# Shaping a nanobody to the active-site face of thioredoxin

The surface covered by this nanobody surrounds the active site of a Mycoplasmatota thioredoxin. It offers an exposed tryptophan, a cysteine and two prolines leading into a helix, and neighboring loops with charged side chains and accessible backbone.

Target sequence: MLREITEKEYKEQYASTQKGTYLLVFHALWCPPCRNFKHSLEELAEKDGVDIFRIDVDENRQLPGEFGVKNLPTWFIMKDGEVVEKVVGYHPYSELKEFVSKHL

Starting nanobody: QLQLVESGGGLVQAGGSLRLSCTASGSSYSGGWFRQGPGKEREFVASIEYSTGSTYYVDSVKGRFTISRDNAKNTLYLQMNSLKSEDTAVYYCAAFTKVGNALSRHWGKGTRVTVSS

Folding the sequences together gives this model.
């Protein structure tokens, strides 16, 4: 499932309790590669059942810095609350699935 | 390093208009305007993608503000009409450069806009 969440929601509801492999994705309204990436993320969530959390960096000012996010999109493969991989940039679905499958 | 210089800020009465300009020292993929009001965080205002001309606005300025670009002059504009006191802020030009499949954001120095009631 793909969810748009706040950094407060992430920290309070998901960071310590979300089990398994999930994605944490940083994006912005002004970012066309981020909009293209959303299509890949929707496909991954629907076809492969991967949980995905998206966080808007202009509405959430602290978490991007804590994760070292500089360029957009930047996304993280998370497992049991820990960062497994940091990836910078948009990817089509086939490449996205390949990255994520290594950690399932 | 890409440099951005804003101009056109000033004092204006509510209901008035201003046009902001931003000249860039180099090319970029897209550009935008952000603002930081008194006691507030910097917020997105508008952006334009240079290859398509596509524009994006925060809801509070839709219909009042227009972003545009003069590609020949490497200059980004923000036409601000029907100004309100809540539009008072330092306005920052931003340039977005392509880094692989991502964008990097570069800031200008800012120009102050004060809207009096």

Numbering is sequential along each chain and follows no antibody scheme. Every structure here is a model, and every binding outcome is a prediction drawn from such models, with nothing measured.

Initially, binder residues F34, F44, S47, F96, L103 and R105 surround target W30, while binder N101 and L103 form backbone hydrogen bonds with target Y90 and L72, respectively. Each step mutates the parent sequence, meaning the best nanobody so far.

## 1. S28A/S104E

Binder S28 has no steady partner, and S104 hydrogen-bonds to target N71. What does S28A/S104E do?

It is predicted to be helpful, and this becomes the parent sequence. E104 forms a salt bridge with target K70 while A28 stays unengaged, so the charge pair is the likelier contributor, though neither mutation is tested alone.

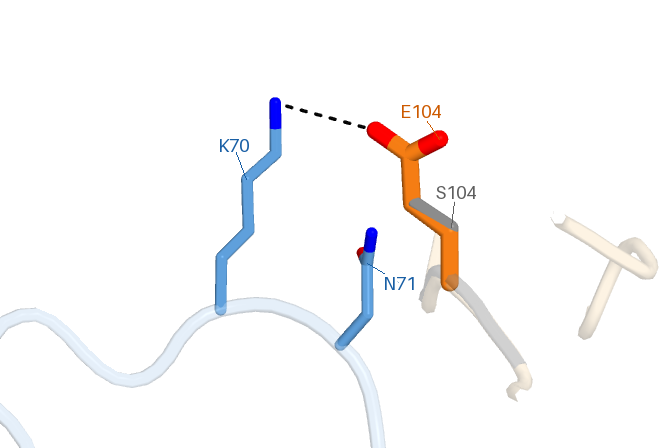
S104E beside target K70 and N71, with the old side chain gray, the new one orange and target residues blue. These views use one predicted model apiece and draw its polar contacts as dashes; the text goes by what most predictions agree on, which may be fewer bonds.

## 2. Y29L/F96L

Binder Y29 rests against target P32, and F96 against target W30. Can leucines stand in for both rings?

The pair is predicted to be very damaging and is dropped. L96 still meets target W30, but L29 loses P32, and binder N101 no longer packs against target Y90. Smaller side chains may loosen the fit in this combination.

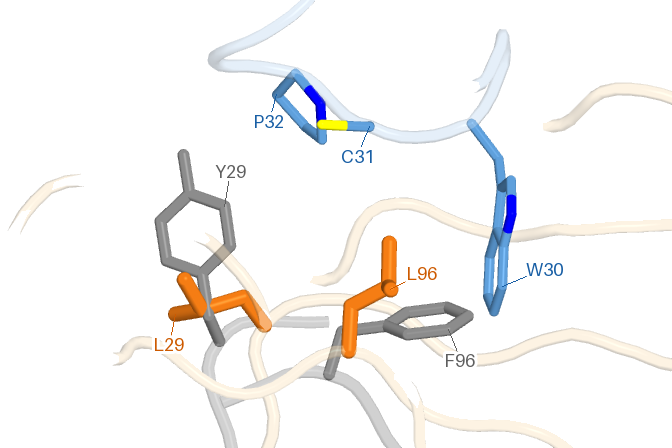
Y29L/F96L near target W30, C31 and P32.

## 3. E104T/R105W

Binder E104 pairs with target K70, while R105 pairs with target D58 and lies against W30. What if threonine and tryptophan replace them?

The prediction is strongly harmful, and the parent sequence stays. The nanobody cannot be placed reliably, plausibly because neither salt bridge can form.

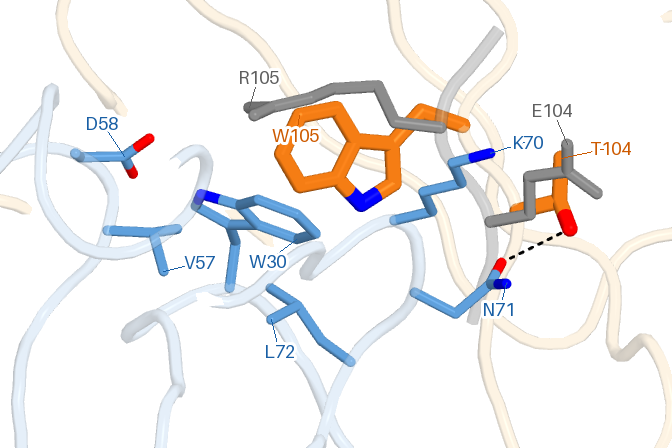
E104T/R105W among target W30, D58, K70 and N71.

## 4. N101H/R105Q

Binder N101 contacts target G89 and hydrogen-bonds to Y90. How does histidine fare there, with glutamine replacing R105, the partner of target D58?

Together they are predicted to be severely damaging and are discarded. No trustworthy complex emerges, so lost charge pairing and a disturbed loop are only possible explanations.

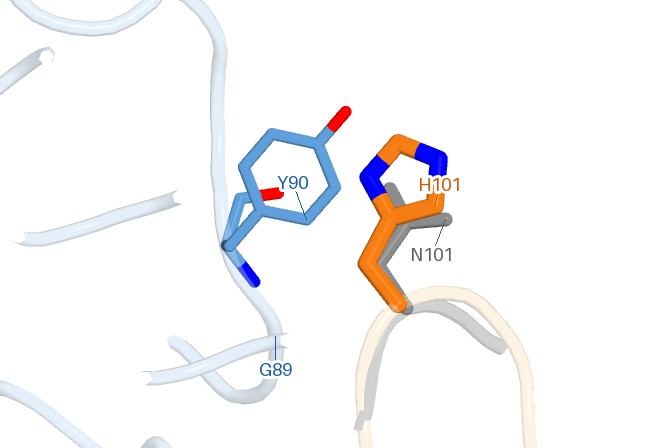
N101H beside target G89 and Y90.

## 5. E49D/A102S

Binder E49 touches target P32, and A102 lies against target N71 and L72. What comes of shortening the acid and adding a hydroxyl?

The change is predicted to be harmless but brings no clear gain, so it is not kept. S102 hydrogen-bonds to target N71, while D49 only grazes target P32 and R35. A gain and a loss may cancel.

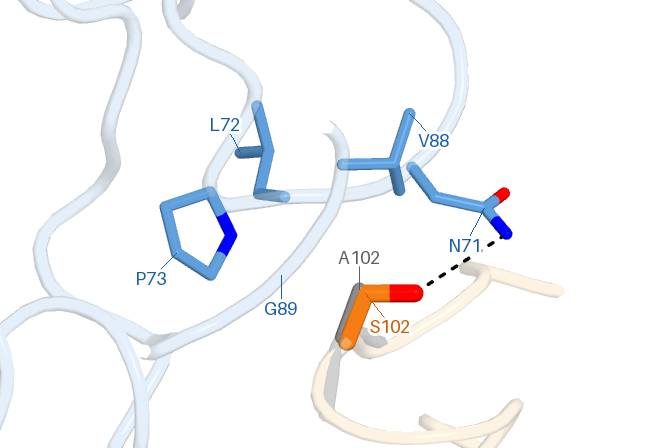
A102S among target N71, L72, P73, V88 and G89.

## 6. Y29D/V99N

Binder Y29 covers target P32, and V99 brushes target N71. Do small polar residues suit these sites?

This pair is predicted to be very harmful and is rejected. The binding geometry becomes uncertain, perhaps because aspartate cannot offer proline the flat face of an aromatic ring.

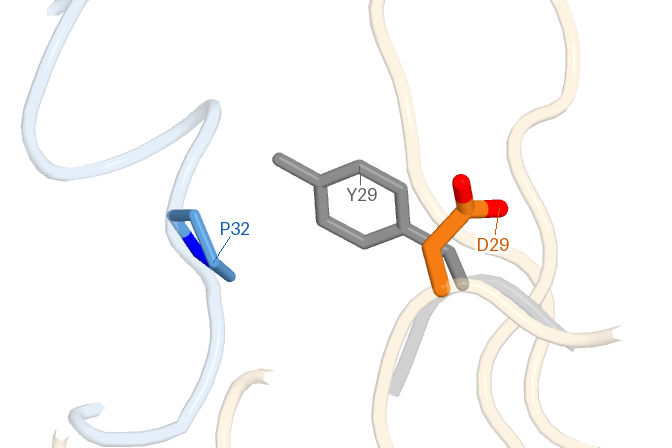
Y29D next to target P32.

## 7. Y29I/R105Y

Suppose isoleucine replaces binder Y29 over target P32, and tyrosine replaces R105 beside target W30 and D58. What follows?

The result is predicted to be harmful, leaving the parent sequence in place. Y105 hydrogen-bonds to target W30 and D58 and touches V57 and L72. However, I29 disengages, and binder E41 and R42 lose their bonds to target R61. Those losses may outweigh the local gains.

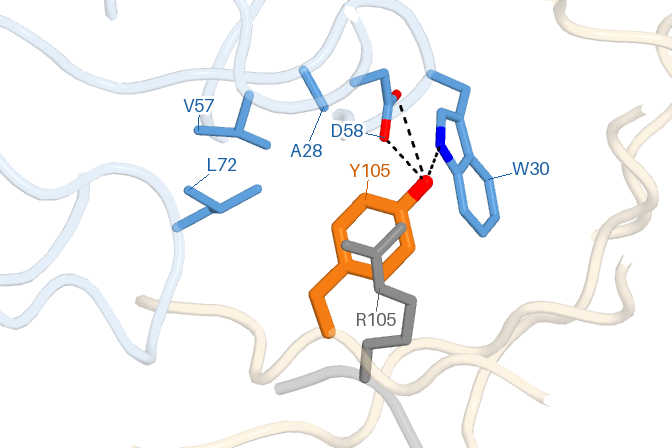
R105Y among target W30, V57, D58 and L72.

## 8. E104S/R105I

Binder E104 and R105 form salt bridges with target K70 and D58. Would the shorter serine and isoleucine serve?

They are predicted to be highly damaging and are not retained. S104 merely skims target N71, as I105 does target W30. Binder E49 gains a salt bridge to target R35, apparently too little to offset those lost here and between binder E41 and target R61.

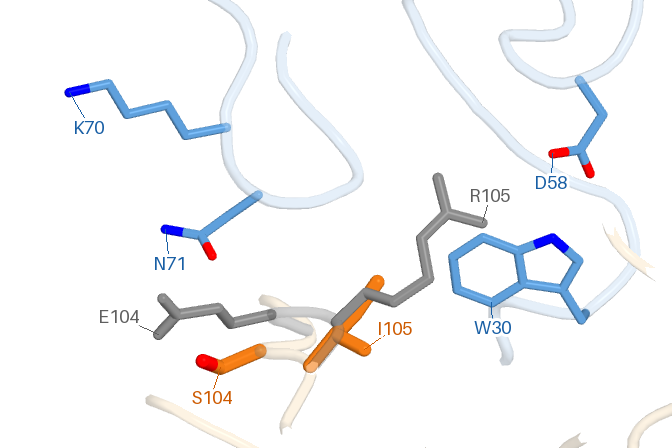
E104S/R105I near target W30, D58, K70 and N71.

## 9. Y29L/F96W

What if binder Y29, on target P32, shrinks to leucine while F96, on target W30, grows to tryptophan?

This trade is predicted to be very harmful and is set aside. Crowding near target W30 and lost proline packing are both conceivable, but there is no dependable model to distinguish them.

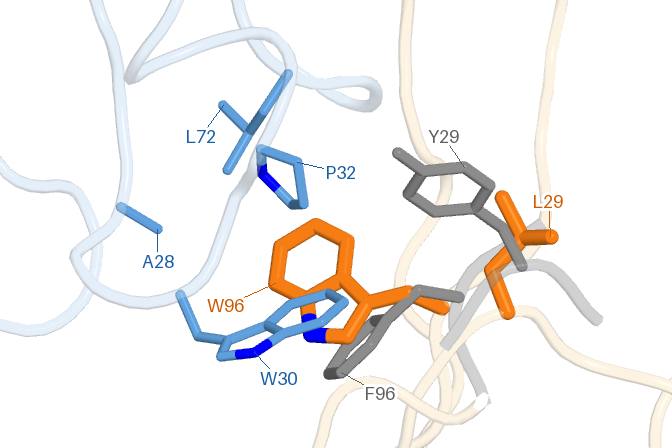
Y29L/F96W with target A28, W30, P32 and L72.

## 10. Y29R/R105F

Binder Y29 offers a ring to target P32, and R105 a charge to target D58. Can the positions exchange chemistries?

The exchange is predicted to be severely damaging, so the parent sequence holds. The nanobody has no convincing placement. Phenylalanine cannot pair with an acid, although either mutation could be responsible.

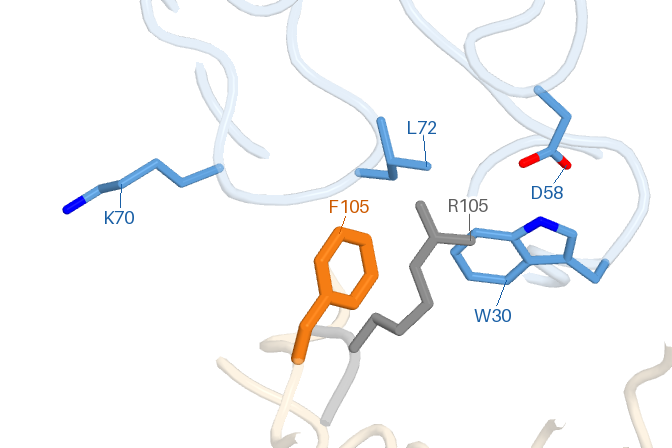
R105F near target W30, D58, K70 and L72.

## 11. Y56D/F96M

Binder Y56 leans on target R35 and hydrogen-bonds to it, while F96 meets target W30. How do aspartate and methionine compare?

They are predicted to be tolerated, roughly matching the parent sequence without replacing it. D56 has no lasting contact, but M96 packs against target W30 and C31, and binder E49 forms a salt bridge with target R35, possibly compensating.

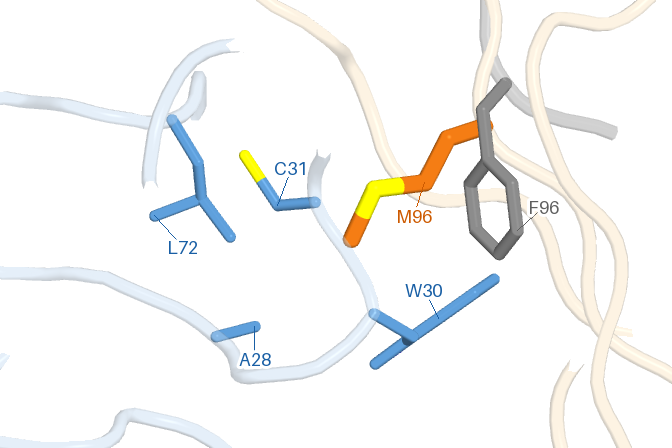
F96M among target A28, W30, C31 and L72.

## 12. F96L/V99L

Binder F96 sits against target W30, and V99 hardly reaches target N71. What happens with leucine at both?

The combination is predicted to be strongly harmful and is dropped. L96 touches target W30 and C31, while L99 remains peripheral. Binder A102 and L103 lose packing on target N71 and W30, hinting at a shifted loop, but the contacts do not explain so large an effect.

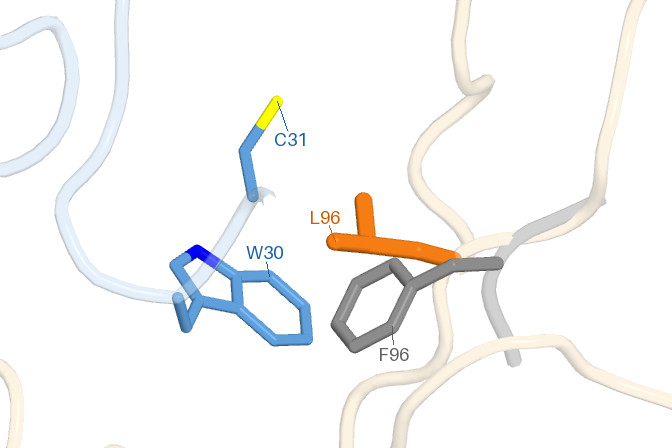
F96L beside target W30 and C31.

## 13. A102M/L103I

Binder A102 adjoins target N71 and L72, while L103 touches target W30 and P33 and bonds to the L72 backbone. Is there room for methionine and isoleucine?

These mutations are predicted to be very damaging and are discarded. Methionine may be too bulky so close to the paired backbones, though the complex is too uncertain to confirm this.

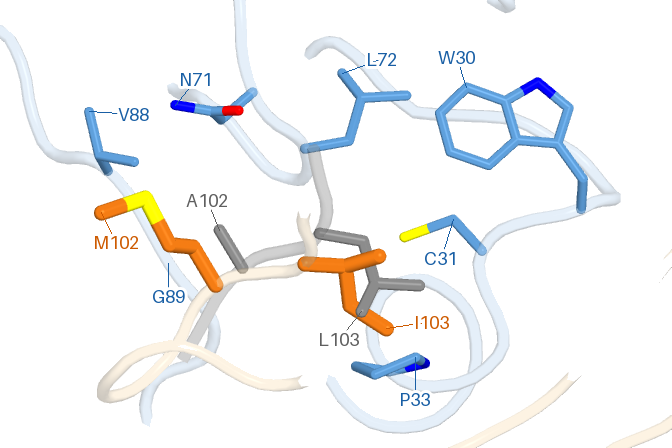
A102M/L103I among target W30, P33, N71 and L72.

## 14. V99Q/L103M

Binder V99 grazes target N71, and L103 spans target W30 and P33. What do longer, more flexible side chains bring?

Their effect is predicted to be damaging, and they are not kept. Q99 reaches target N71, and M103 keeps target P33 and the backbone bond but leaves W30. Binder Y29 slips off target P32 and binder E41 loses its salt bridge, suggesting a wider disturbance.

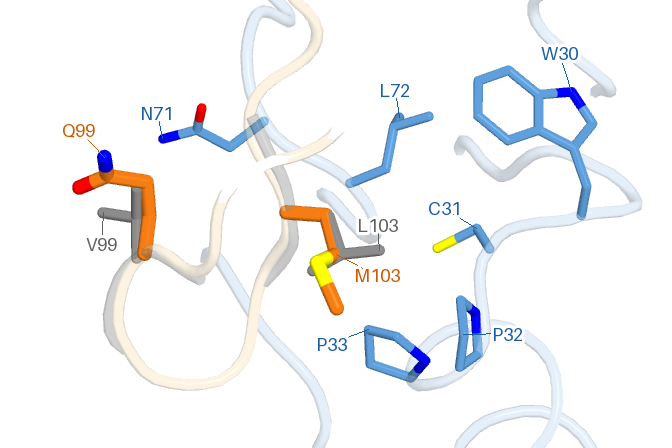
V99Q/L103M near target W30, P33, N71 and L72.

## 15. F96L/L103T

Binder F96 and L103 both touch target W30, with L103 also against P33. What if both become smaller?

The pair is predicted to be advantageous and enters the parent sequence. L96 retains target W30, while T103 fits against target C31, P33 and L72 and preserves the backbone bond. Binder E49 gains a salt bridge to target R35 as binder E41 loses its own to target R61. Since F96L also appears in two harmful pairs, threonine, or its fit alongside L96, probably makes the difference.

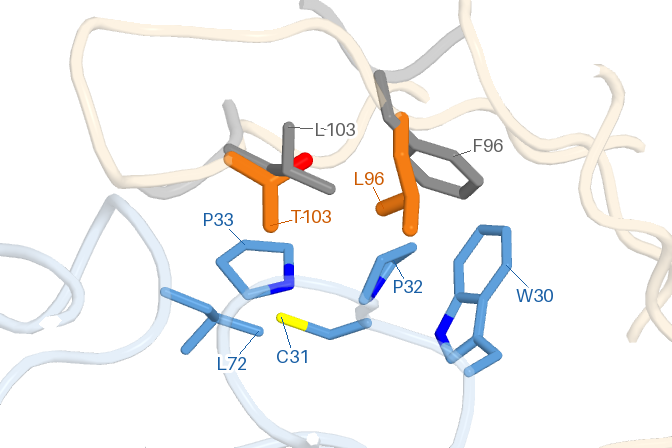
F96L/L103T among target W30, C31, P33 and L72.

## 16. G32D/S47G

Binder G32 lightly contacts target W30, and S47 packs against it. How does adding an acid while removing a side chain turn out?

It is predicted to be highly harmful and is rejected. No reliable arrangement is found. Burying a charge beside tryptophan could be costly, as could loosening a binder strand with glycine.

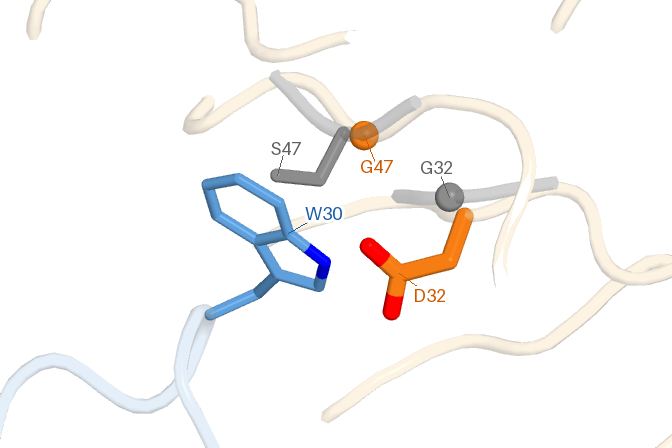
G32D/S47G around target W30.

## 17. A102S/T103V

Binder A102 now only brushes target N71 and nearby residues, while T103 meets target C31, P33 and L72. What if the first gains a hydroxyl and the second trades its hydroxyl for a methyl?

The outcome is predicted to be strongly helpful, and both mutations are carried forward. S102 hydrogen-bonds to target N71, V103 keeps threonine's contacts, and binder E104 adds packing against target K70. Valine plausibly suits this nonpolar patch better. A102S brings no net gain alongside E49D in step 5, but neither step isolates its contribution.

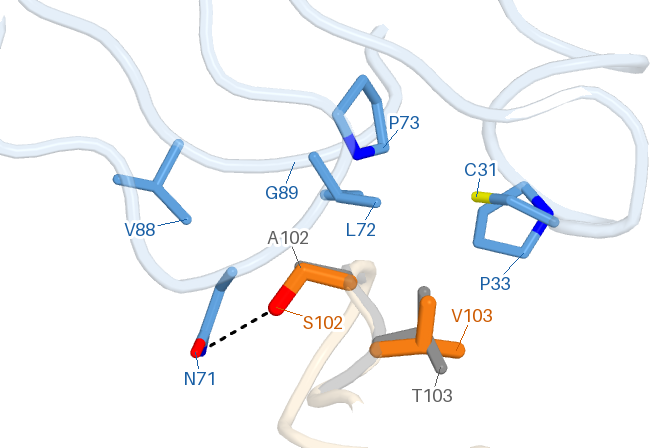
A102S/T103V among target C31, P33, N71 and L72.

## 18. A95I/L96D

Binder A95 just reaches target W30, and L96 rests against it. What do isoleucine and aspartate do here?

They are predicted to be very damaging, and the parent sequence stands. Neither holds a steady target contact, and binder A94 and V103 lose target W30 and C31, respectively. A charge in this hydrophobic cluster is a likely cause, though added bulk at position 95 may contribute.

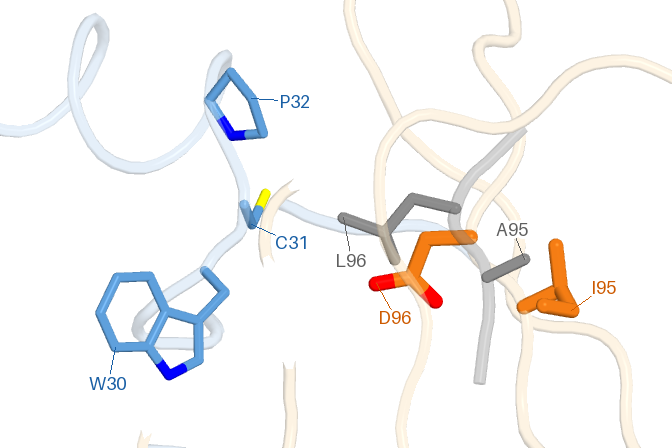
A95I/L96D near target W30, C31 and P32.

## What this surface asks of a binder

The best design comes from step 17. It carries S28A/F96L/A102S/L103V/S104E, a set predicted to be highly advantageous over the start, and its interface is modeled with confidence.

Final nanobody: QLQLVESGGGLVQAGGSLRLSCTASGSAYSGGWFRQGPGKEREFVASIEYSTGSTYYVDSVKGRFTISRDNAKNTLYLQMNSLKSEDTAVYYCAALTKVGNSVERHWGKGTRVTVSS

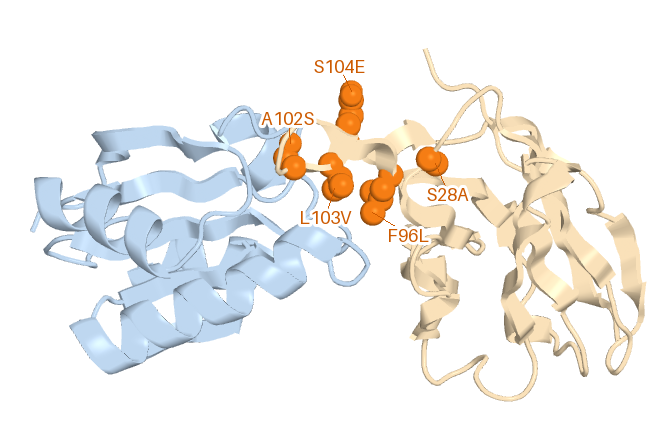
The final complex, with the target pale blue, the binder pale orange and side chains that differ from the start as orange spheres.

The predictions favor a largely nonpolar cradle for target W30, here built from binder F34, F44, A94 and L96, together with S30 and S47. At binder position 103 they favor a compact side chain such as valine against target C31, P33 and L72. Backbone hydrogen bonds from binder N101 and V103 to target Y90 and L72 hold that loop alongside.

Around this core, they favor complementary partners: binder S102 for target N71, E104 for target K70, R105 for target D58, E49 for target R35, and the Y29 ring for target P32. Every step replacing binder Y29 or R105 is predicted to be harmful, although always with a second mutation present.

The predictions argue against acids in the tryptophan cradle, a bulky residue at binder position 102, and giving up the charge pairs at 104 and 105. They also favor judging a side chain together with its neighbors, since the same F96L mutation appears in both damaging and helpful combinations.